The binder covers a patch of a META domain-containing protein from Aliiroseovarius sp., where a loop rich in prolines and aromatic residues lies beside a short strand and several acidic side chains. The binder is a nanobody, numbered sequentially along its chain rather than by an antibody scheme. All structures here are computed, and each outcome reflects a prediction about the interface, not a measured affinity.

Target sequence: MKYSNNIVAVFFLPLALAACTPDESLTAFVPPGSTWTLIEMNGEPVRFDTTLTFPEPGRIEGQAVCNRYSAAQTAPYPWFDAEDFVATKMACDGLADEQAYFDTLASIAFSEVSGPSLALSGESGEELIFALQ

Starting nanobody: QVKLEESGGGLVQAGGSLRLSCAASGRDISGFYMGWFRQTPGKERELVAAITGGRGAAHYADSVKGRFTISRDNAKSTVYLQMNSLKPEDTAVYYCAAYDKSTPDLYWGPGTQVTVSS

Backbone model:
């Protein structure tokens, strides 16, 4: 985990600008460049292909069933809040599964990384389980 | 500005209980995401428990599930951590954190020592 004293030092540095601001988002807690594959949604194994990636601090991206998507995710770990959601607008078989994934992702409030497993969970019991690819 | 101050730490024997409090002042924190973190010397700060805004949904680190409970009392601007069945491995400085996603700002308290003797 990267909650070292750097967070405190950045907040008290009078000369600290962009180079001294540690990334507190989930991006800092996953392997750089990693791709995560959705394996379970709301307690059920998924039968469709969906990925989640962390291309830079405060940002998530991925490939859902039909569309690529991205969102801002600036909340510090372990909190999670996908905002400013954007997706391409392709239709394909499985669009309903994609919409269910996007709806669930929009409801997520927490993240937990445990080795090759990433769990995202919402306040009402929503859950997305990813495995490191 | 939000100021956080933890209290309730101390020395306790293994198997015992403590309740930590985190009092907030300066702003209404009822919408803030709140959390408890802990740190031992030479190690990075780690999550213990977190709670969302409002009445709040709770999330726990695996090492404390079933033993610790996070709660909030928004009328008192206070967040609690009830720690039961304490183990020597729980010995750490415990920090309260508050996240205001609207600004955004992340606030930390100065910490309170918890020491669990065997």
């Amino acid at each position: 985990m990267k909650y070292s004293n750097n967070i405190v030092a950045v907040f008290f540095l009078p000369l600290a600008l962009a180079a001294c601001t540690p990334d507190e988002s989930l991006t800092a807690f996953v392997p750089p460049g990693s791709t995560w594959t959705l394996i379970e949604m709301n307690g059920e194994p998924v039968r469709f292909d969906t990925t989640l990636t962390f291309p830079e601090p405060g940002r998530i991206e991925g490939q859902a069933v039909c569309n690529r998507y991205s969102a801002a995710q600036t909340a510090p770990y372990p909190w999670f809040d996908a905002e400013d959601f954007v997706a391409t607008k392709m239709a394909c078989d499985g669009l309903a599964d994609e919409q269910a994934y996007f709806d669930t992702l929009a409801s997520i409030a927490f993240s937990e990384v445990s080795g090759p497993s990433l769990a995202l969970s919402g306040e009402s019991g929503e859950e997305l389980i990813f495995a490191l690819q | 500005q939000v100021k956080l101050e933890e209290s309730g730490g101390g020395l306790v024997q293994a198997g015992g209980s403590l309740r930590l409090s985190c009092a907030a002042s300066g702003r209404d924190i009822s919408g803030f995401y709140m959390g408890w973190f802990r740190q031992t010397p030479g190690k990075e700060r780690e999550l213990v428990a977190a709670i969302t805004g409002g009445r709040g949904a709770a999330h726990y680190a695996d090492s404390v599930k079933g033993r610790f409970t996070i709660s909030r009392d928004n009328a008192k601007s206070t967040v609690y951590l009830q720690m039961n069945s304490l183990k020597p491995e729980d010995t750490a400085v415990y920090y309260c954190a508050a996240y205001d996603k609207s600004t955004p700002d992340l606030y930390w308290g100065p910490g309170t020592q918890v020491t669990v003797s065997s």

At the start, the binder's Y33, F37, A50 and Y99 surround the target's W79, while F37, L47, Y99 and L106 cover the neighboring prolines, P76 and P78. CDR2 lies against the target's F110 and E123, and K101 in CDR3 forms a salt bridge with the target's D81. All mutations are in the binder.

## Round 1: Y33->V and M34->P

In CDR1, Y33 rests against the target's W79, which M34 only grazes. Replacing both gives a predicted loss, and the complex has no reliable modelled pose. Proline removes a backbone hydrogen-bond donor and may distort the strand here, but its effect cannot be separated from the valine's.

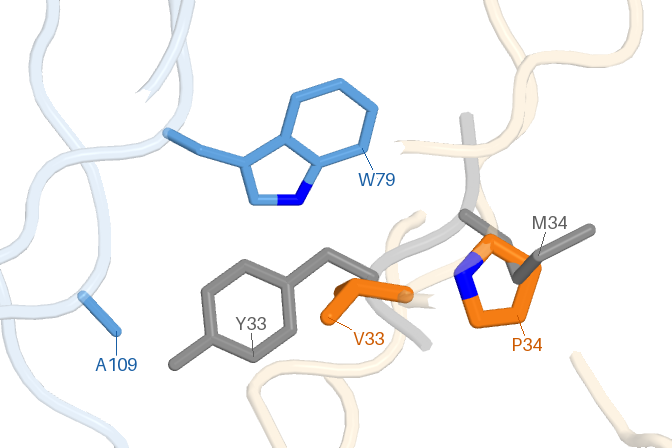
Y33->V and M34->P near the target's W79 and A109, with old side chains gray, new ones orange and target residues blue. Here and below, any dashes link polar atoms that lie close in one sampled model; only those that persist from model to model count as bonds in the text.

## Round 2: R55->K

R55 in CDR2 has no consistent contact with the target. Predicted binding is essentially unchanged, so the starting design stays. Lysine keeps the charge and likewise finds no lasting partner, although Y33 gains a hydrogen bond to the target's E123.

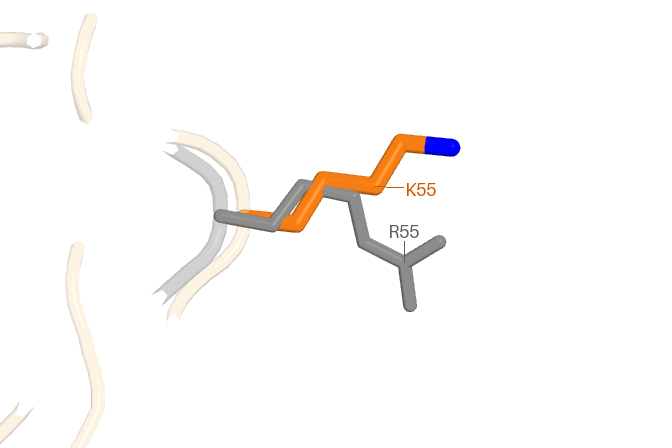
R55->K, with no target residue close enough to be drawn.

## Round 3: Y33->N

This time Y33, which lies on the target's W79, changes alone. The result is expected to be a stronger binder and becomes the best design so far. N33 still touches W79, while the binder's R55 now lies against E123, hydrogen-bonds to it through the backbone, and also bonds to S124. The smaller side chain may let CDR2 settle closer to the target.

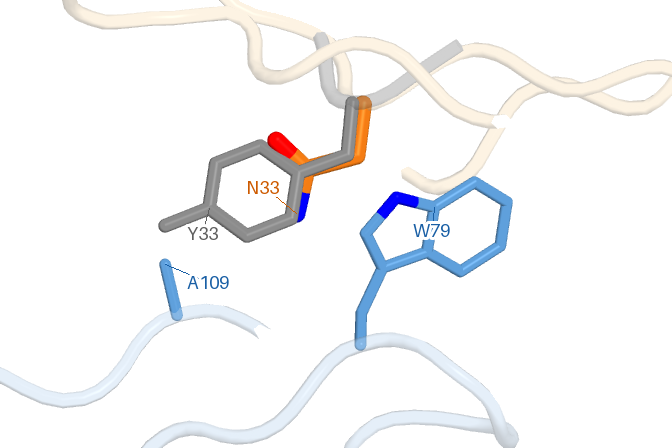
Y33->N beside the target's W79 and A109.

## Round 4: M34->L and R55->K

M34 only brushes the target's W79, whereas R55 now engages E123 and S124. Together the mutations yield a predicted gain, and both are carried forward. L34 and K55 make the same contacts as their predecessors, leaving the gain unexplained. R55->K was neutral earlier, but position 55 was not then engaged, so neither mutation can claim the credit.

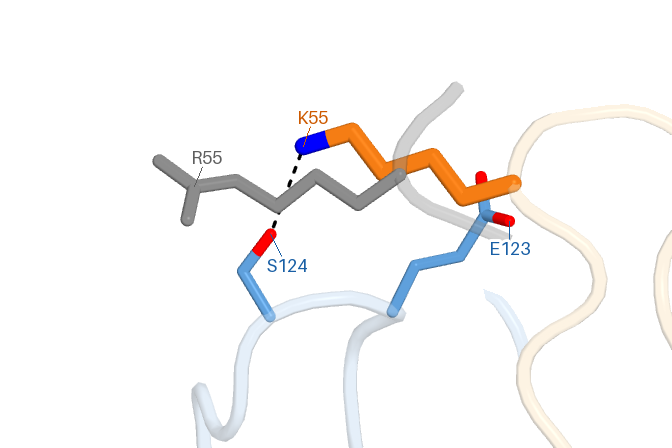
R55->K beside the target's E123 and S124.

## Round 5: L34->I

L34 makes only glancing contact with the target's W79. Its isomer is computed to be unfavorable, and leucine stays. I34 is just as marginal at the interface. This position usually faces the nanobody core, where branching close to the backbone may fit less well.

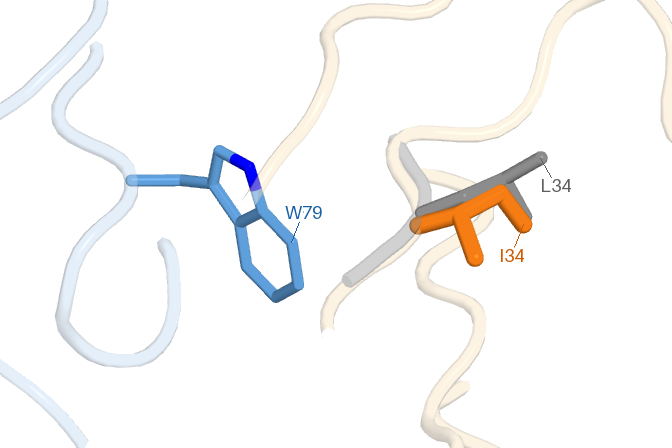
L34->I near the target's W79.

## Round 6: G54->T

G54 in CDR2 scarcely reaches the target's E123. Threonine is predicted to boost binding and joins the best design so far. T54 forms a hydrogen bond to E123, the likely source of the gain, since a hydroxyl is a good donor for a carboxylate.

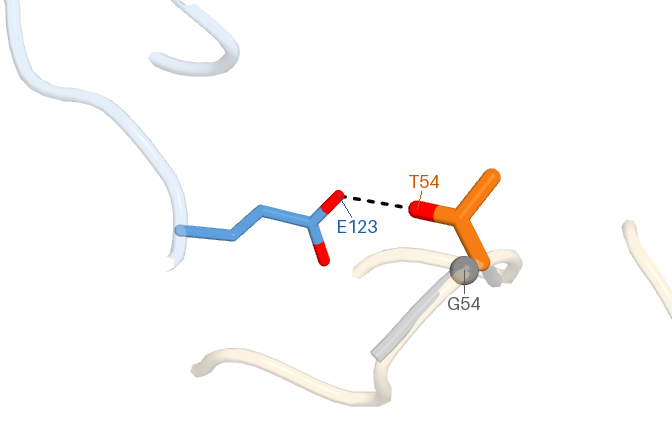
G54->T beside the target's E123.

## Round 7: L106->G

L106 in CDR3 sits against the target's E24 and P76. Removing its side chain brings a large predicted loss. G106 hardly reaches E24 and leaves P76 altogether. Lost nonpolar cover over the proline, and perhaps a looser CDR3, would account for this.

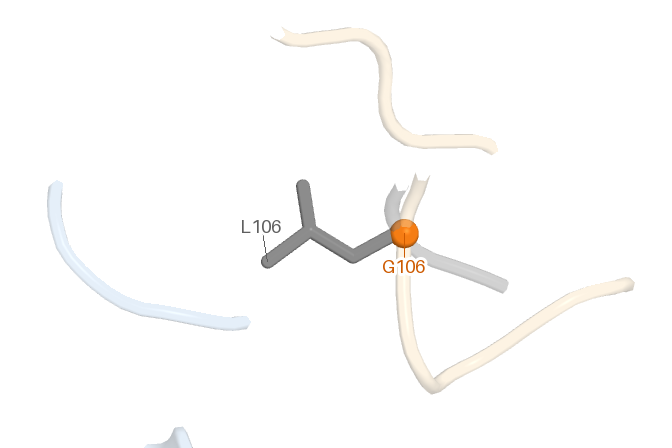
L106->G, with the old binder laid onto the new pose and no target residue close enough to be drawn.

## Round 8: T52->K and A57->R

In CDR2, T52 contacts the target's F110 and hydrogen-bonds to E123, which A57 also touches. The double mutant is a much poorer predicted binder. The pose shifts as K52 reaches W79, A109 and the F80 backbone and forms a salt bridge with D81, while R57 bonds to the G122 backbone. The binder's T52, T54 and K55 hydrogen bonds to E123 are all gone. Positive charge might seem to suit an acidic surface, but these long side chains apparently displace a more valuable network.

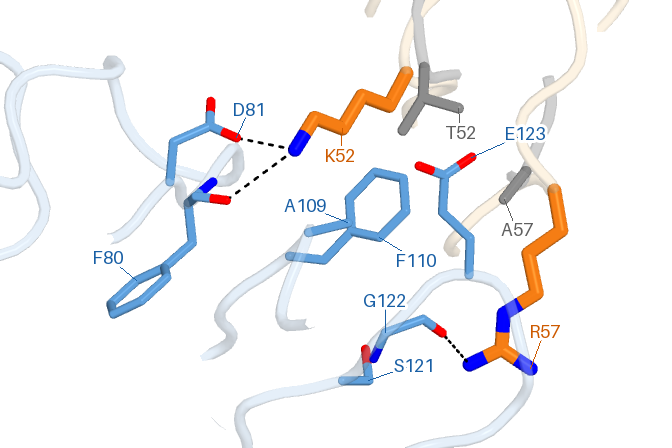
T52->K and A57->R among the target's F80, D81, A109, F110, G122 and E123.

## Round 9: G35->A

G35 lies at the edge of contact with the target's W79. Alanine is computed to be neutral and is not kept. A35 rests on W79, and the binder gains contacts with Y77, F110 and E112 elsewhere. There seems to be room for a methyl group, though the added contacts bring no net benefit.

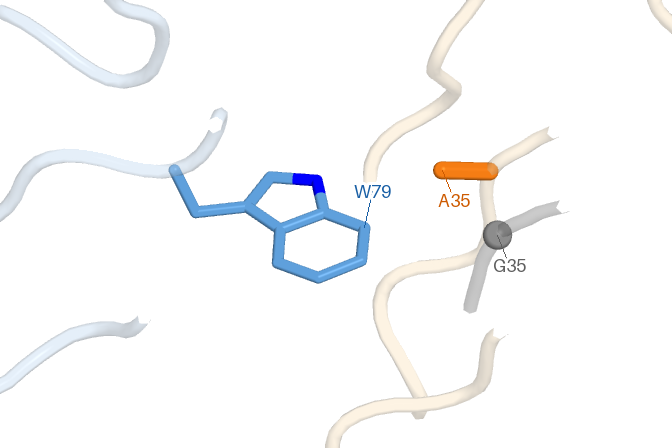
G35->A beside the target's W79.

## Round 10: A50->N and T54->G

A50 in CDR2 sits on the target's W79, and T54 hydrogen-bonds to E123. This pair is predicted to diminish binding sharply. N50 bonds to W79 and touches F110, while G54 gives up the E123 bond. Undoing round 6 probably explains part of the loss, and burying a polar amide between aromatic rings may add to it.

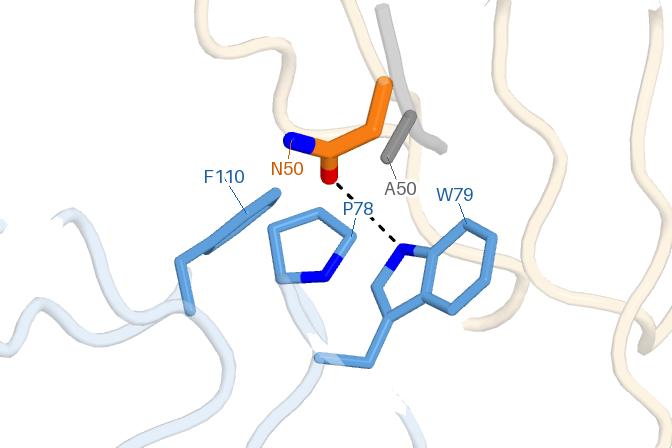
A50->N among the target's P78, W79 and F110.

## Round 11: L34->F

L34, still only skimming the target's W79, is exchanged for an aromatic residue. The variant is expected to be a weaker binder. F34 gets no more contact with W79, though the binder's A50 picks up F110. As with isoleucine, the cause may be the fit inside the nanobody, which the interface contacts do not reveal.

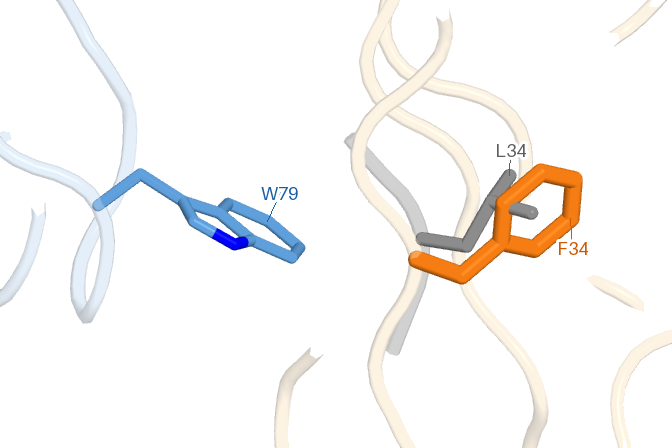
L34->F near the target's W79.

## Round 12: A50->S and K55->V

A50 touches the target's W79, and K55 engages both E123 and S124. A large predicted loss follows. S50 keeps the W79 contact and V55 keeps the backbone bond to E123, but the S124 bond disappears. The cost could lie in that bond, in the lost positive charge near E123, or in a hydroxyl placed against the tryptophan.

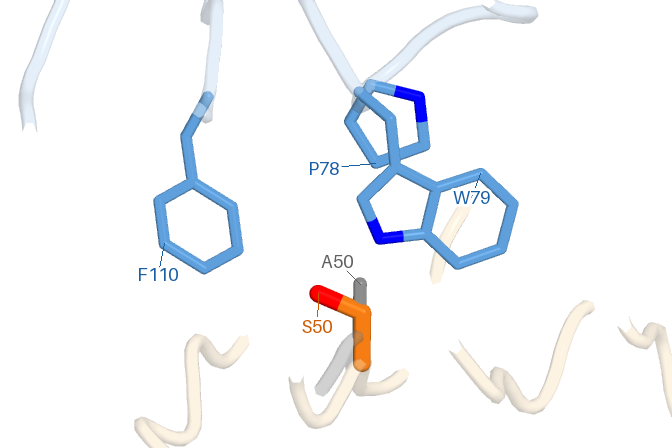
A50->S near the target's P78, W79 and F110.

## Round 13: N33->D

N33 lies against the target's W79. Aspartate leaves predicted binding about where it was, so asparagine remains. D33 makes the same contact, suggesting that compact shape matters more here than charge.

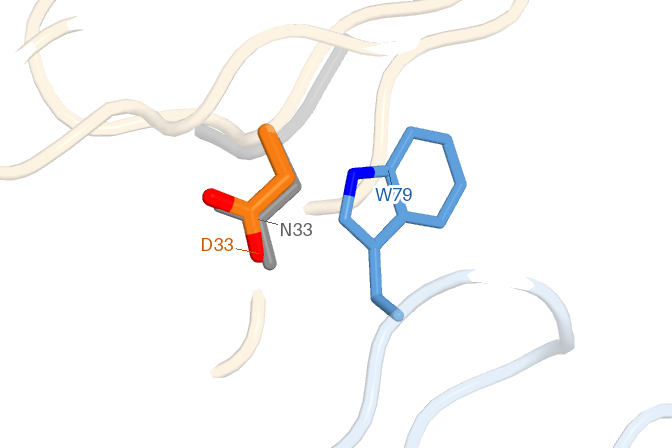
N33->D beside the target's W79.

## Round 14: A58->Y and Y99->L

A58 in CDR2 grazes the target's F110, while Y99 in CDR3 spans A75, P76 and W79. The combination is computed to be strongly unfavorable. Y58 adds no real contact, and L99 keeps P76 and W79 but loses A75. Giving up the broad tyrosine ring is a plausible cause, although neither mutation is tested alone.

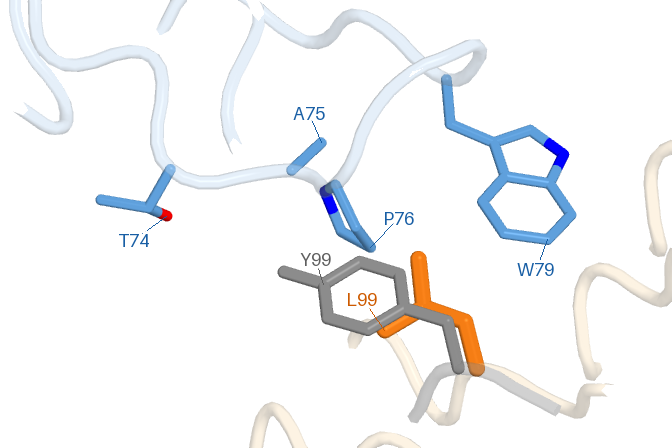
Y99->L near the target's T74, A75, P76 and W79.

## Round 15: G35->L

G35, which hardly touches the target's W79, receives a branched nonpolar side chain. This design is expected to be a far weaker binder. L35 presses on P78 and W79, the pose moves, and the binder's F37 loses P78. Since alanine was tolerated, leucine probably overfills the space, and new contacts with F110 and E112 do not compensate.

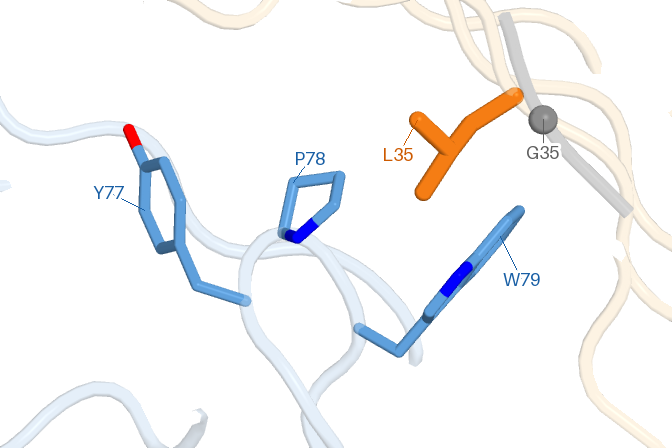
G35->L beside the target's Y77, P78 and W79.

## Round 16: N33->W and L106->S

N33 contacts the target's W79, and L106 covers E24 and P76. Changing both is predicted to diminish binding greatly. W33 spreads over W79, D81 and A109, but S106 only skims its former partners. The binder gains an R45 salt bridge to E24 and a Y99 hydrogen bond to D81, while H59 loses E112. Rounds 3 and 7 suggest that both bulk at 33 and a small residue at 106 could contribute.

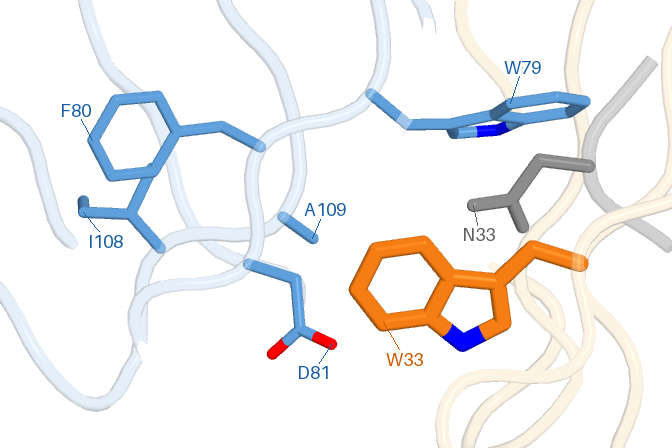
N33->W among the target's W79, F80, D81, I108 and A109.

## Round 17: G56->I

G56 in CDR2 just brushes the target's E123. Isoleucine makes for a much poorer predicted binder. I56 finds no stable partner, and neighboring K55 loses its backbone bond to E123, though the I51 backbone gains one to W79. Glycine probably allows a turn that a branched residue cannot readily adopt.

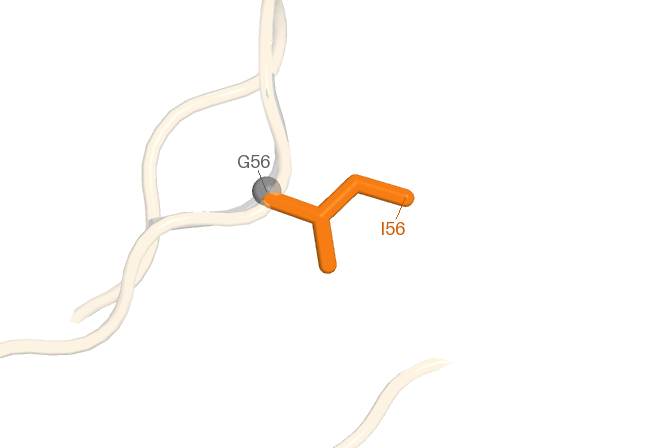
G56->I, with no target residue close enough to be drawn.

## What the target favors

The best design overall comes from round 6 and carries Y33->N, M34->L, G54->T and R55->K. It is expected to be a far stronger binder than the start, and its interface is modelled with confidence.

Final nanobody: QVKLEESGGGLVQAGGSLRLSCAASGRDISGFNLGWFRQTPGKERELVAAITGTKGAAHYADSVKGRFTISRDNAKSTVYLQMNSLKPEDTAVYYCAAYDKSTPDLYWGPGTQVTVSS

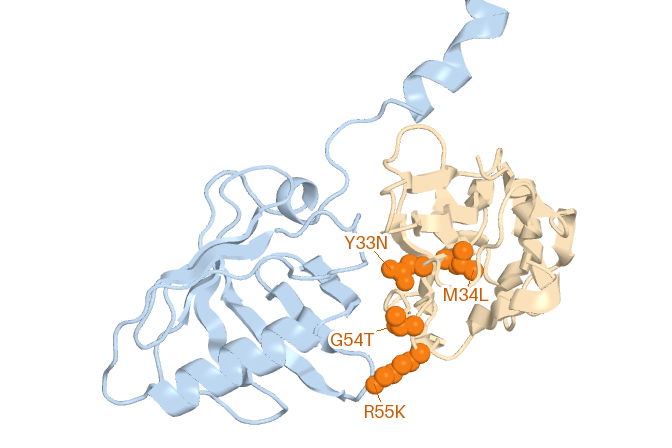
The final complex, with the target pale blue, the binder pale orange and side chains that differ from the start shown as orange spheres.

The predictions favor a close, uncrowded fit around the target's W79: compact asparagine or aspartate at binder position 33, glycine or alanine at 35, and probably alanine at 50. Leucine suits position 34 better than isoleucine or phenylalanine. The target's P76 and P78 appear to want nonpolar cover from L106, Y99, F37 and L47, though only L106 is tested alone and the last two are never varied. Nearby, the binder's K101 pairs with the target's D81 and E83, also untested.

At the target's E123 and S124, the predictions favor hydrogen-bond donors on a well-shaped CDR2, with threonines at 52 and 54, lysine or arginine at 55, and glycine at 56. They argue against bulk at 35 or 56, against stripping the side chain from 106 and, less certainly, against polar residues at 50 or long cations at 52 and 57. New contacts are unlikely to pay when they cost the hydrogen bonds to E123 or the cover over the prolines.